# Nanobody mutations at the interface with a DUF5615 domain-containing protein

The starting design is a nanobody (VHH) that lies across a largely helical face of its target, a DUF5615 domain-containing protein, using framework residues as well as its CDRs. All structures here are computed, so read every effect on binding as a prediction.

Target: MIKFLADENIAFRVIETLREEKFNVLSIYEEKLSGLSDEKILRMAQRQKRIILTHDKDFGNLIHQPHQLHSGIILLRLKNQSPQNVINHLIPFLKKIKLDKIKNRLVVFQEGRIRII

Starting nanobody: QVQLVESGGALVQPGGSLRLSCAASGRIFSKSTMRWYRQAPGKEREWVAYIDPEGDTILYEDSVKGRFTISRDDARNTVYLQMNSLKPEDTAVYYCAAAVTRGGRPEIYWGQGTQVTVSS

Computed backbone of the complex, before any changes:
Amino acid sequence: MIKFLADENIAFRVIETLREEKFNVLSIYEEKLSGLSDEKILRMAQRQKRIILTHDKDFGNLIHQPHQLHSGIILLRLKNQSPQNVINHLIPFLKKIKLDKIKNRLVVFQEGRIRII
Amino acid sequence: QVQLVESGGALVQPGGSLRLSCAASGRIFSKSTMRWYRQAPGKEREWVAYIDPEGDTILYEDSVKGRFTISRDDARNTVYLQMNSLKPEDTAVYYCAAAVTRGGRPEIYWGQGTQVTVSS
């Protein structure tokens, strides 16, 4: 099943909802690892085969660098960033999608559009 | 149920070396991510090094990378921090921490700390 790494900016309610839906979520904040740089978070997620869940567009920029490896990134770029709006977009997508469609990919959530790059 | 006891802190000269040990008691060390943190006087506790249960993911804070090495010995339930090329700015209380997932969430256990002083 899909495993996630949530960076420190992902609301706890989003993490709770993912766990209620039986997804495995490692939270940087809960782990007391909030001092890790984005590069270290990418390495941790790649090594542990976790898809990064983040609001931070800088993760999208990091994967454009040469030789940067990752296991997948979900970038939440919704105009309404409230936890309930994130849940309303994210959970239905995850229930419908096959892992092989998002593994090692950048998925960008914007209102009215989900892009898989 | 998990208790962590650090040892090996000392006063050393700049450029010196120390090896810290963290002995864990309890049944689930082999499932724990192990970390070292440090707290310098007047500063917040900061992460220093990380090792996952399998020893496959090892991470260091930038200012210690290349000088410090974390390792684990699962047979002895012990994690180590080898500290080389010590600098005065490494002076701190060093804490061992273990994270164990229960009910989907981590539980973090802390040791009492060991003092490292690097004096010129």

Numbering is sequential along each chain, with no antibody scheme. In the middle of the site, nanobody R35, Y37, W47 and Y50 gather around target E31 and the loop carrying K32, L33 and L36. On one side, CDR2 meets the helical target residues R43, M44, R47 and Q48, the last through a hydrogen bond from Y50, while framework D62 forms a salt bridge with target K40. On the other, CDR3 reaches target E16, R19, E30 and E31.

Each mutant is compared with the current lead, initially this design.

## L59V+G104L

In CDR2, L59 rests against target R43 and M44, and in CDR3 the G104 backbone hydrogen-bonds to target R19. With valine and leucine in their places, predicted affinity falls sharply.

The mutant has no reliable placement on the target. Valine may be too short to reach the helix, or leucine may distort CDR3, but the pair cannot separate these effects.

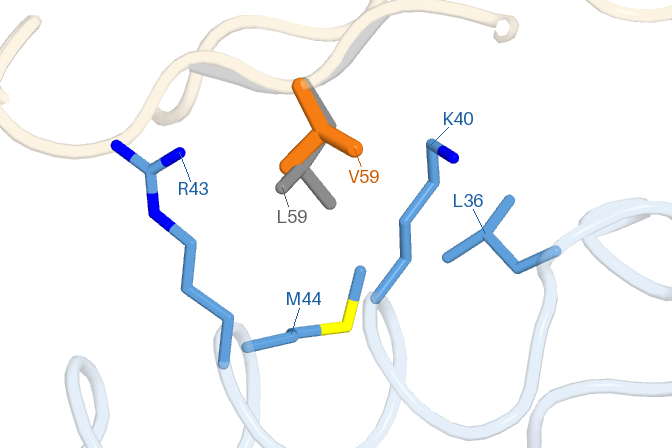
L59V laid onto the earlier pose, with the old side chain gray, the new one orange and target L36, K40, R43 and M44 blue. These views use one predicted model apiece and draw its polar contacts as dashes; only those that persist from model to model count as bonds in the text.

## I108F

CDR3 residue I108 leans on target E31. The phenylalanine mutant outperforms the start in silico and becomes the current lead.

F108 touches both E31 and K32 of the target, probably because a broad ring covers more of their aliphatic stems. Nanobody W110 also meets target K32, T57 reaches target M44, and the I58 backbone hydrogen-bonds to target R43. Packing is lost between R35 and target L33, and between W47 and target K40.

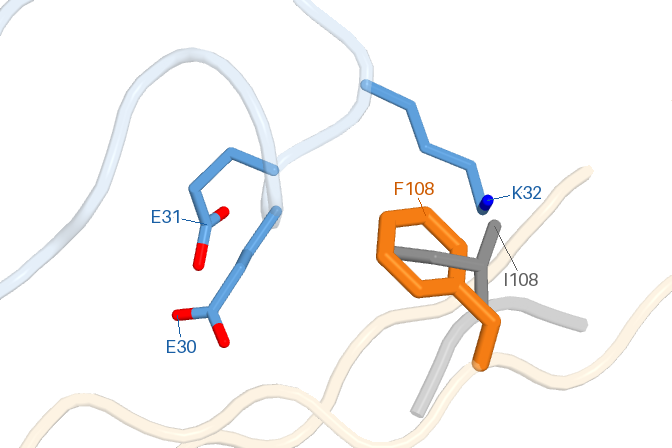
I108F beside target E30, E31 and K32.

## T57L+T101S

T57 in CDR2 now sits against target M44, while T101 in CDR3 only grazes target E31. The modelled interface improves, and both mutations join I108F in the current lead.

L57 spans target R43, M44 and R47, whereas S101 makes no consistent contact. Leucine suits a surface of methionine and arginine stems, so it is the likelier contributor, though neither mutation is tested alone.

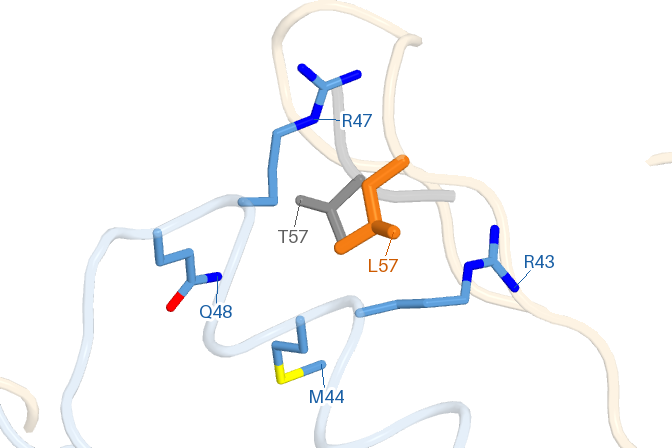
T57L with target R43, M44, R47 and Q48.

## R35H+G103H

R35 in CDR1 holds target E31 by a salt bridge and a hydrogen bond to its backbone. G103 in CDR3 pairs backbone to backbone with target V25, on a strand. Histidine at both positions is predicted to be strongly deleterious.

No trustworthy binding mode emerges. Shorter and mostly uncharged, histidine is probably a poor substitute for arginine, and a side chain at 103 could also upset the backbone pairing.

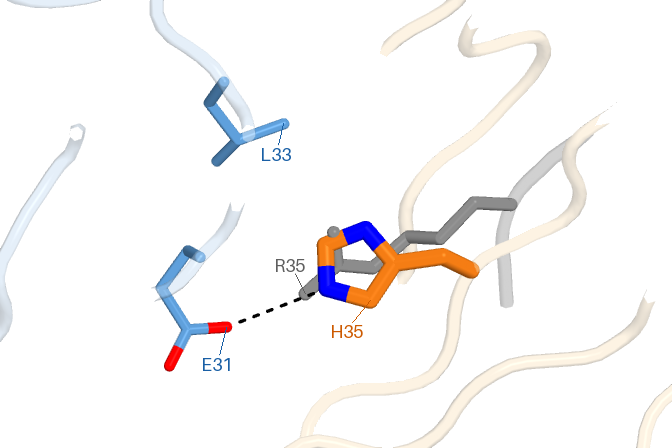
R35H near target E31 and L33.

## R105L+F108I

R105 in CDR3 forms a salt bridge with target E16 but also lies against the like-charged target R19. F108 covers target E31 and K32. The combination is predicted to be roughly neutral, and the current lead stays.

L105 merely brushes target R19, V25 and E30, while I108 keeps both of the ring's partners. Nanobody D52 gains a salt bridge to target R47, and R35 again touches target L33. Losing an attraction and a repulsion together may even out, and the added contacts could offset the smaller residue at 108.

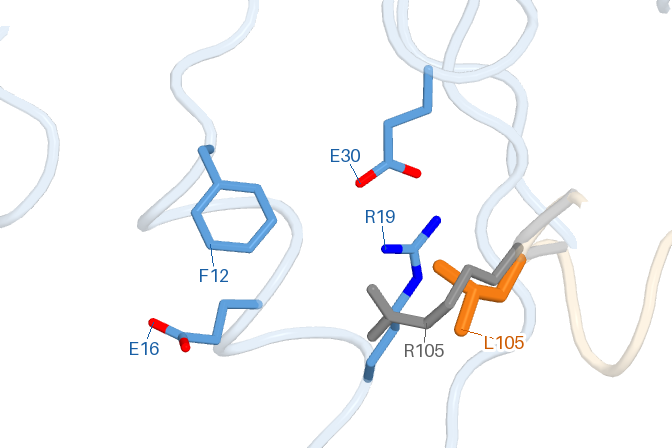
R105L among target F12, E16, R19 and E30.

## D56S

D56 in CDR2 has only marginal contact with target R47. Predicted affinity is about the same with serine, which is not carried forward.

S56 makes a backbone hydrogen bond to that arginine, as aspartate does in the starting design. Such a bond needs no particular side chain, which may explain the tolerance.

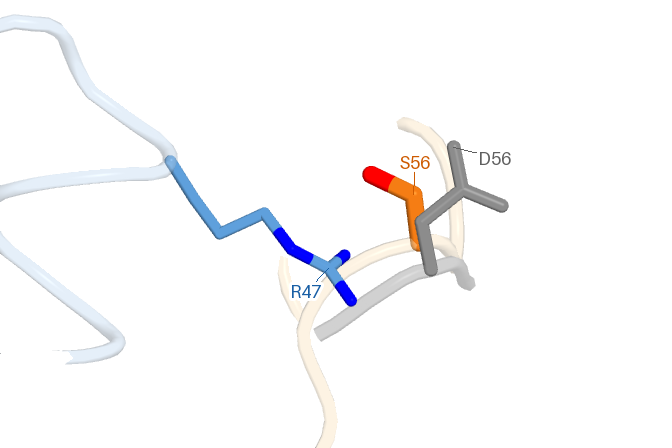
D56S next to target R47.

## D52R+R105L

D52 in CDR2 skims target R47, and R105 sits by target E16 and R19. This mutant is predicted to bind far worse.

Its position is too uncertain to read contacts from. Since R105L is tolerated alongside F108I, suspicion falls on D52R, which would put a positive charge beside the target's R47.

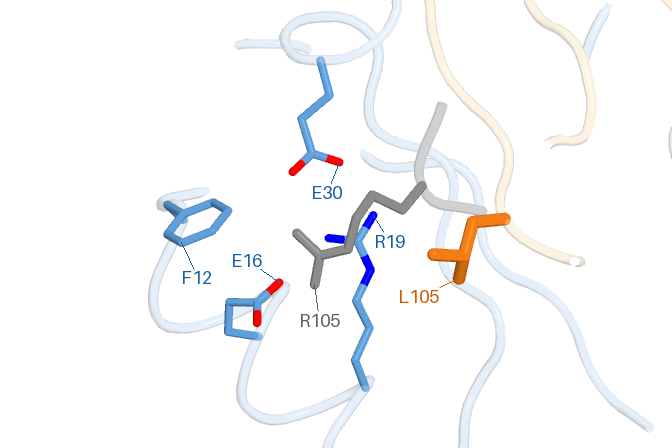
R105L laid onto the earlier pose, with target F12, E16, R19 and E30.

## D52Y+L57I

Both positions are in CDR2, with D52 at the fringe of target R47 and L57 across target R43, M44 and R47. The pair underperforms the current lead in silico by a wide margin.

There is no dependable complex to inspect. Tyrosine adds bulk and removes a negative charge near a basic patch, and beta-branched isoleucine may fit the helix less well than leucine. Either could be responsible.

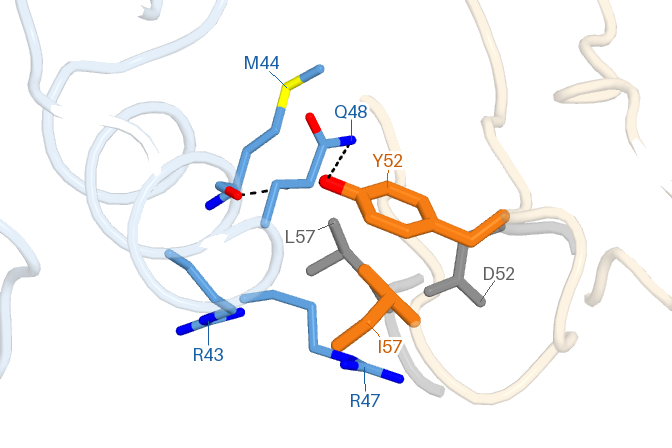
L57I and D52Y facing target R43, M44, R47 and Q48.

## L57T+P106G

This mutant restores threonine where L57 covers target R43, M44 and R47, and puts glycine where CDR3's P106 rests on target E30 and E31. Predicted affinity falls steeply.

The nanobody finds no convincing pose. Both mutations remove nonpolar surface, and exchanging proline for glycine probably loosens CDR3 as well.

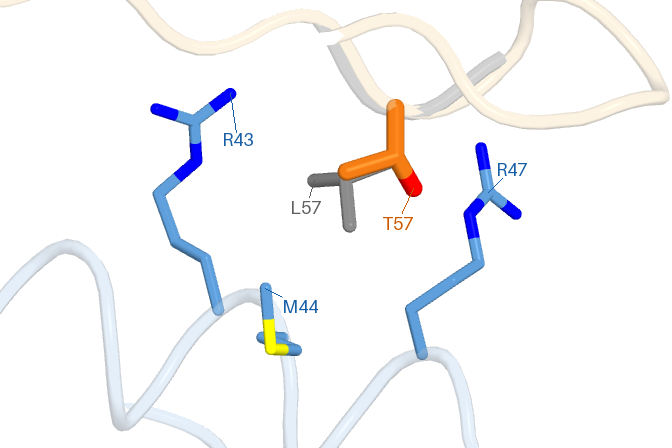
L57T laid onto the earlier pose, with target R43, M44 and R47.

## Y50I+L59F

In the current lead's CDR2, Y50 lies against target L33 and M44, and L59 against target K40. With isoleucine and phenylalanine there, the modelled interface deteriorates badly.

I50 scarcely reaches its old partners. F59 spreads over target L36, K40, R43 and M44, and nanobody D52 and E54 gain salt bridges to target R47. These additions plausibly cannot replace a central tyrosine, although F59 may carry its own cost.

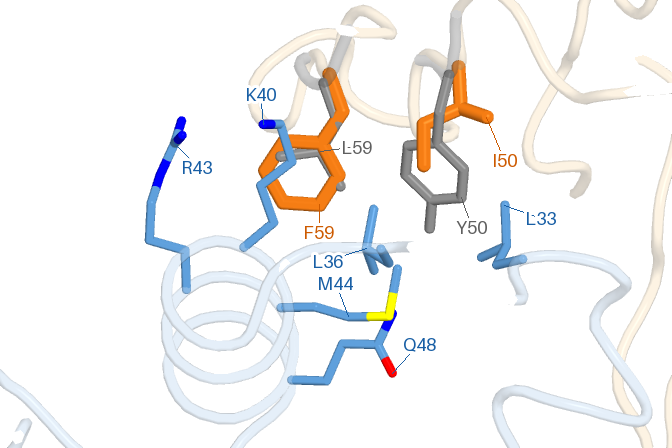
L59F and Y50I with target L33, L36, K40, R43, M44 and Q48.

## Y50F

Here Y50, on target L33 and M44, loses only its hydroxyl. The mutant is predicted to bind much worse.

F50 touches the same residues, so the contacts do not explain the drop. The hydroxyl bonds to target Q48 in the starting design, hinting at a polar role, but that bond is not seen in the current lead.

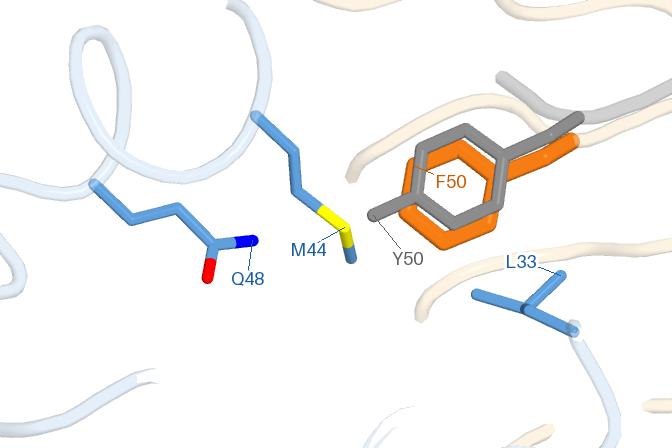
Y50F beside target L33, M44 and Q48.

## G104W

G104 in CDR3 lies lightly against target R19, the N24 to S27 stretch, E30 and E31. Tryptophan here is predicted to be deleterious.

W104 contacts target R19, F23 and N24 and makes a backbone hydrogen bond to that arginine. Its neighbour R105, however, loses the salt bridge to target E16 and its packing against target R19. The loop apparently has to shift to accommodate the ring.

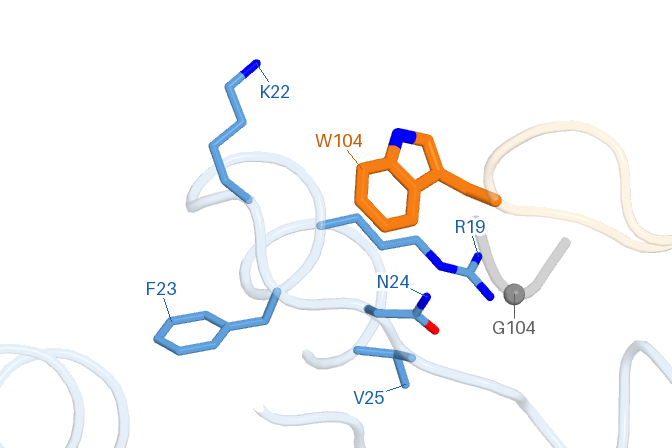
G104W with target R19, K22, F23, N24 and V25, the old binder laid onto the new pose.

## G104L

The same glycine, close to the target's V25 strand, now becomes leucine. Predicted affinity falls.

L104 finds no stable partner, and R105 gives up the same interactions with target E16 and R19, settling against target E30. Together with the tryptophan result, this suggests that the loop's preferred shape leaves little room for a large side chain.

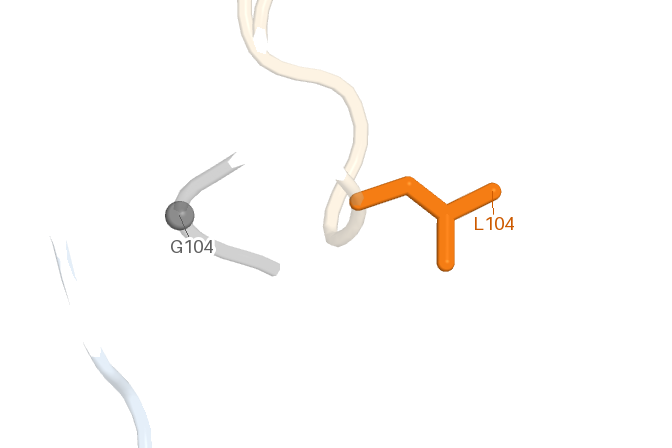
G104L, with the old binder laid onto the new pose and no target residue near enough to draw.

## G103P

G103 supplies the backbone hydrogen bond with target V25. The proline mutant underperforms the current lead in silico.

P103 has no lasting target contact, and R105 leaves target E16 and R19 for E30. Proline lacks an amide hydrogen and restricts backbone angles, either of which could prevent pairing with the strand.

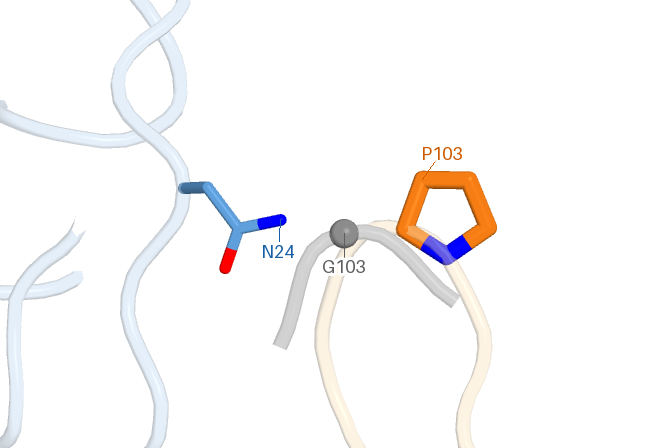
G103P near target N24.

## L57N

L57, lying over target R43, M44 and R47, is exchanged for a polar residue of similar size. The mutant is predicted to bind worse.

N57 retains only target R47, although nanobody Y60 gains a backbone hydrogen bond to target K40. This single mutation supports the idea that position 57 contributes through nonpolar coverage of the helix.

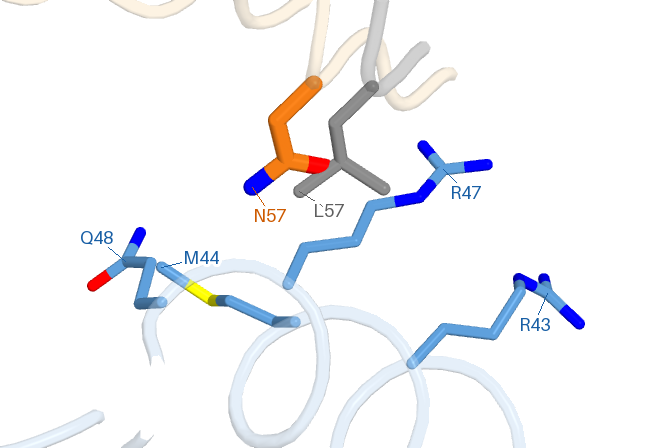
L57N against target R43, M44, R47 and Q48.

## L57T+R105L

This pair alters both flanks: L57 on target R43, M44 and R47, and R105 by target E16 and R19. The modelled interface deteriorates greatly.

T57 reaches only target M44, which nanobody L59 now also touches, and L105 just skims target R19 and E30. Given the earlier tolerance of R105L, reduced helix coverage is the likelier cause, though the mutations may compound each other.

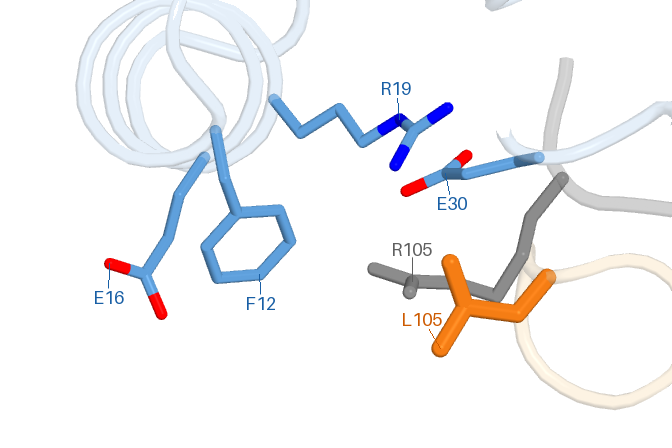
R105L with target F12, E16, R19 and E30.

## What this target wants from a binder

The best design overall is T57L+T101S+I108F. It is predicted to bind far better than the start, with a confidently modelled interface.

Final nanobody: QVQLVESGGALVQPGGSLRLSCAASGRIFSKSTMRWYRQAPGKEREWVAYIDPEGDLILYEDSVKGRFTISRDDARNTVYLQMNSLKPEDTAVYYCAAAVSRGGRPEFYWGQGTQVTVSS

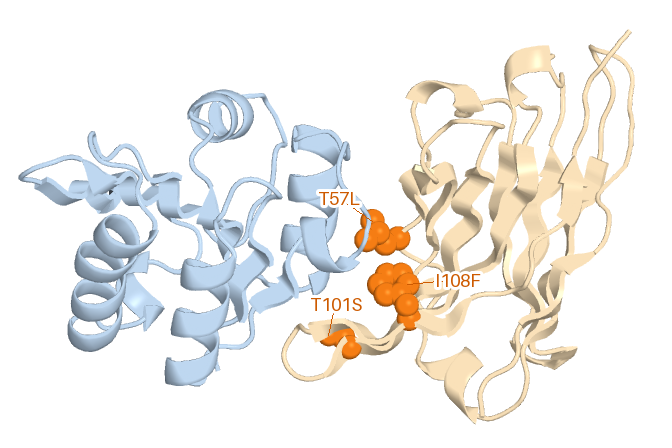
The final complex, with the target pale blue, the nanobody pale orange and side chains that differ from the start as orange spheres.

At the centre, the predictions favor arginine at nanobody position 35 for target E31, tyrosine at 50 against target L33 and M44, and phenylalanine over isoleucine at 108 for target E31 and K32. Framework Y37, W47, D62 and W110 also make contacts but are not varied.

On the target's R43, M44 and R47 surface, the models favor leucine at 57, with D52 and L59 retained nearby. In CDR3 they favor glycine at 103 and 104, close to the target strand, and proline at 106. The evidence for positions 35, 52, 59 and 106 comes only from paired mutations. Position 56 tolerates serine, and 105 tolerates leucine in one combination.

The predictions argue against removing the Y50 hydroxyl, making 57 polar, placing bulk or proline at those CDR3 glycines and, probably, adding positive charge near target R47. Extra contacts alone are a poor guide, since several mutants gain them while predicted affinity falls.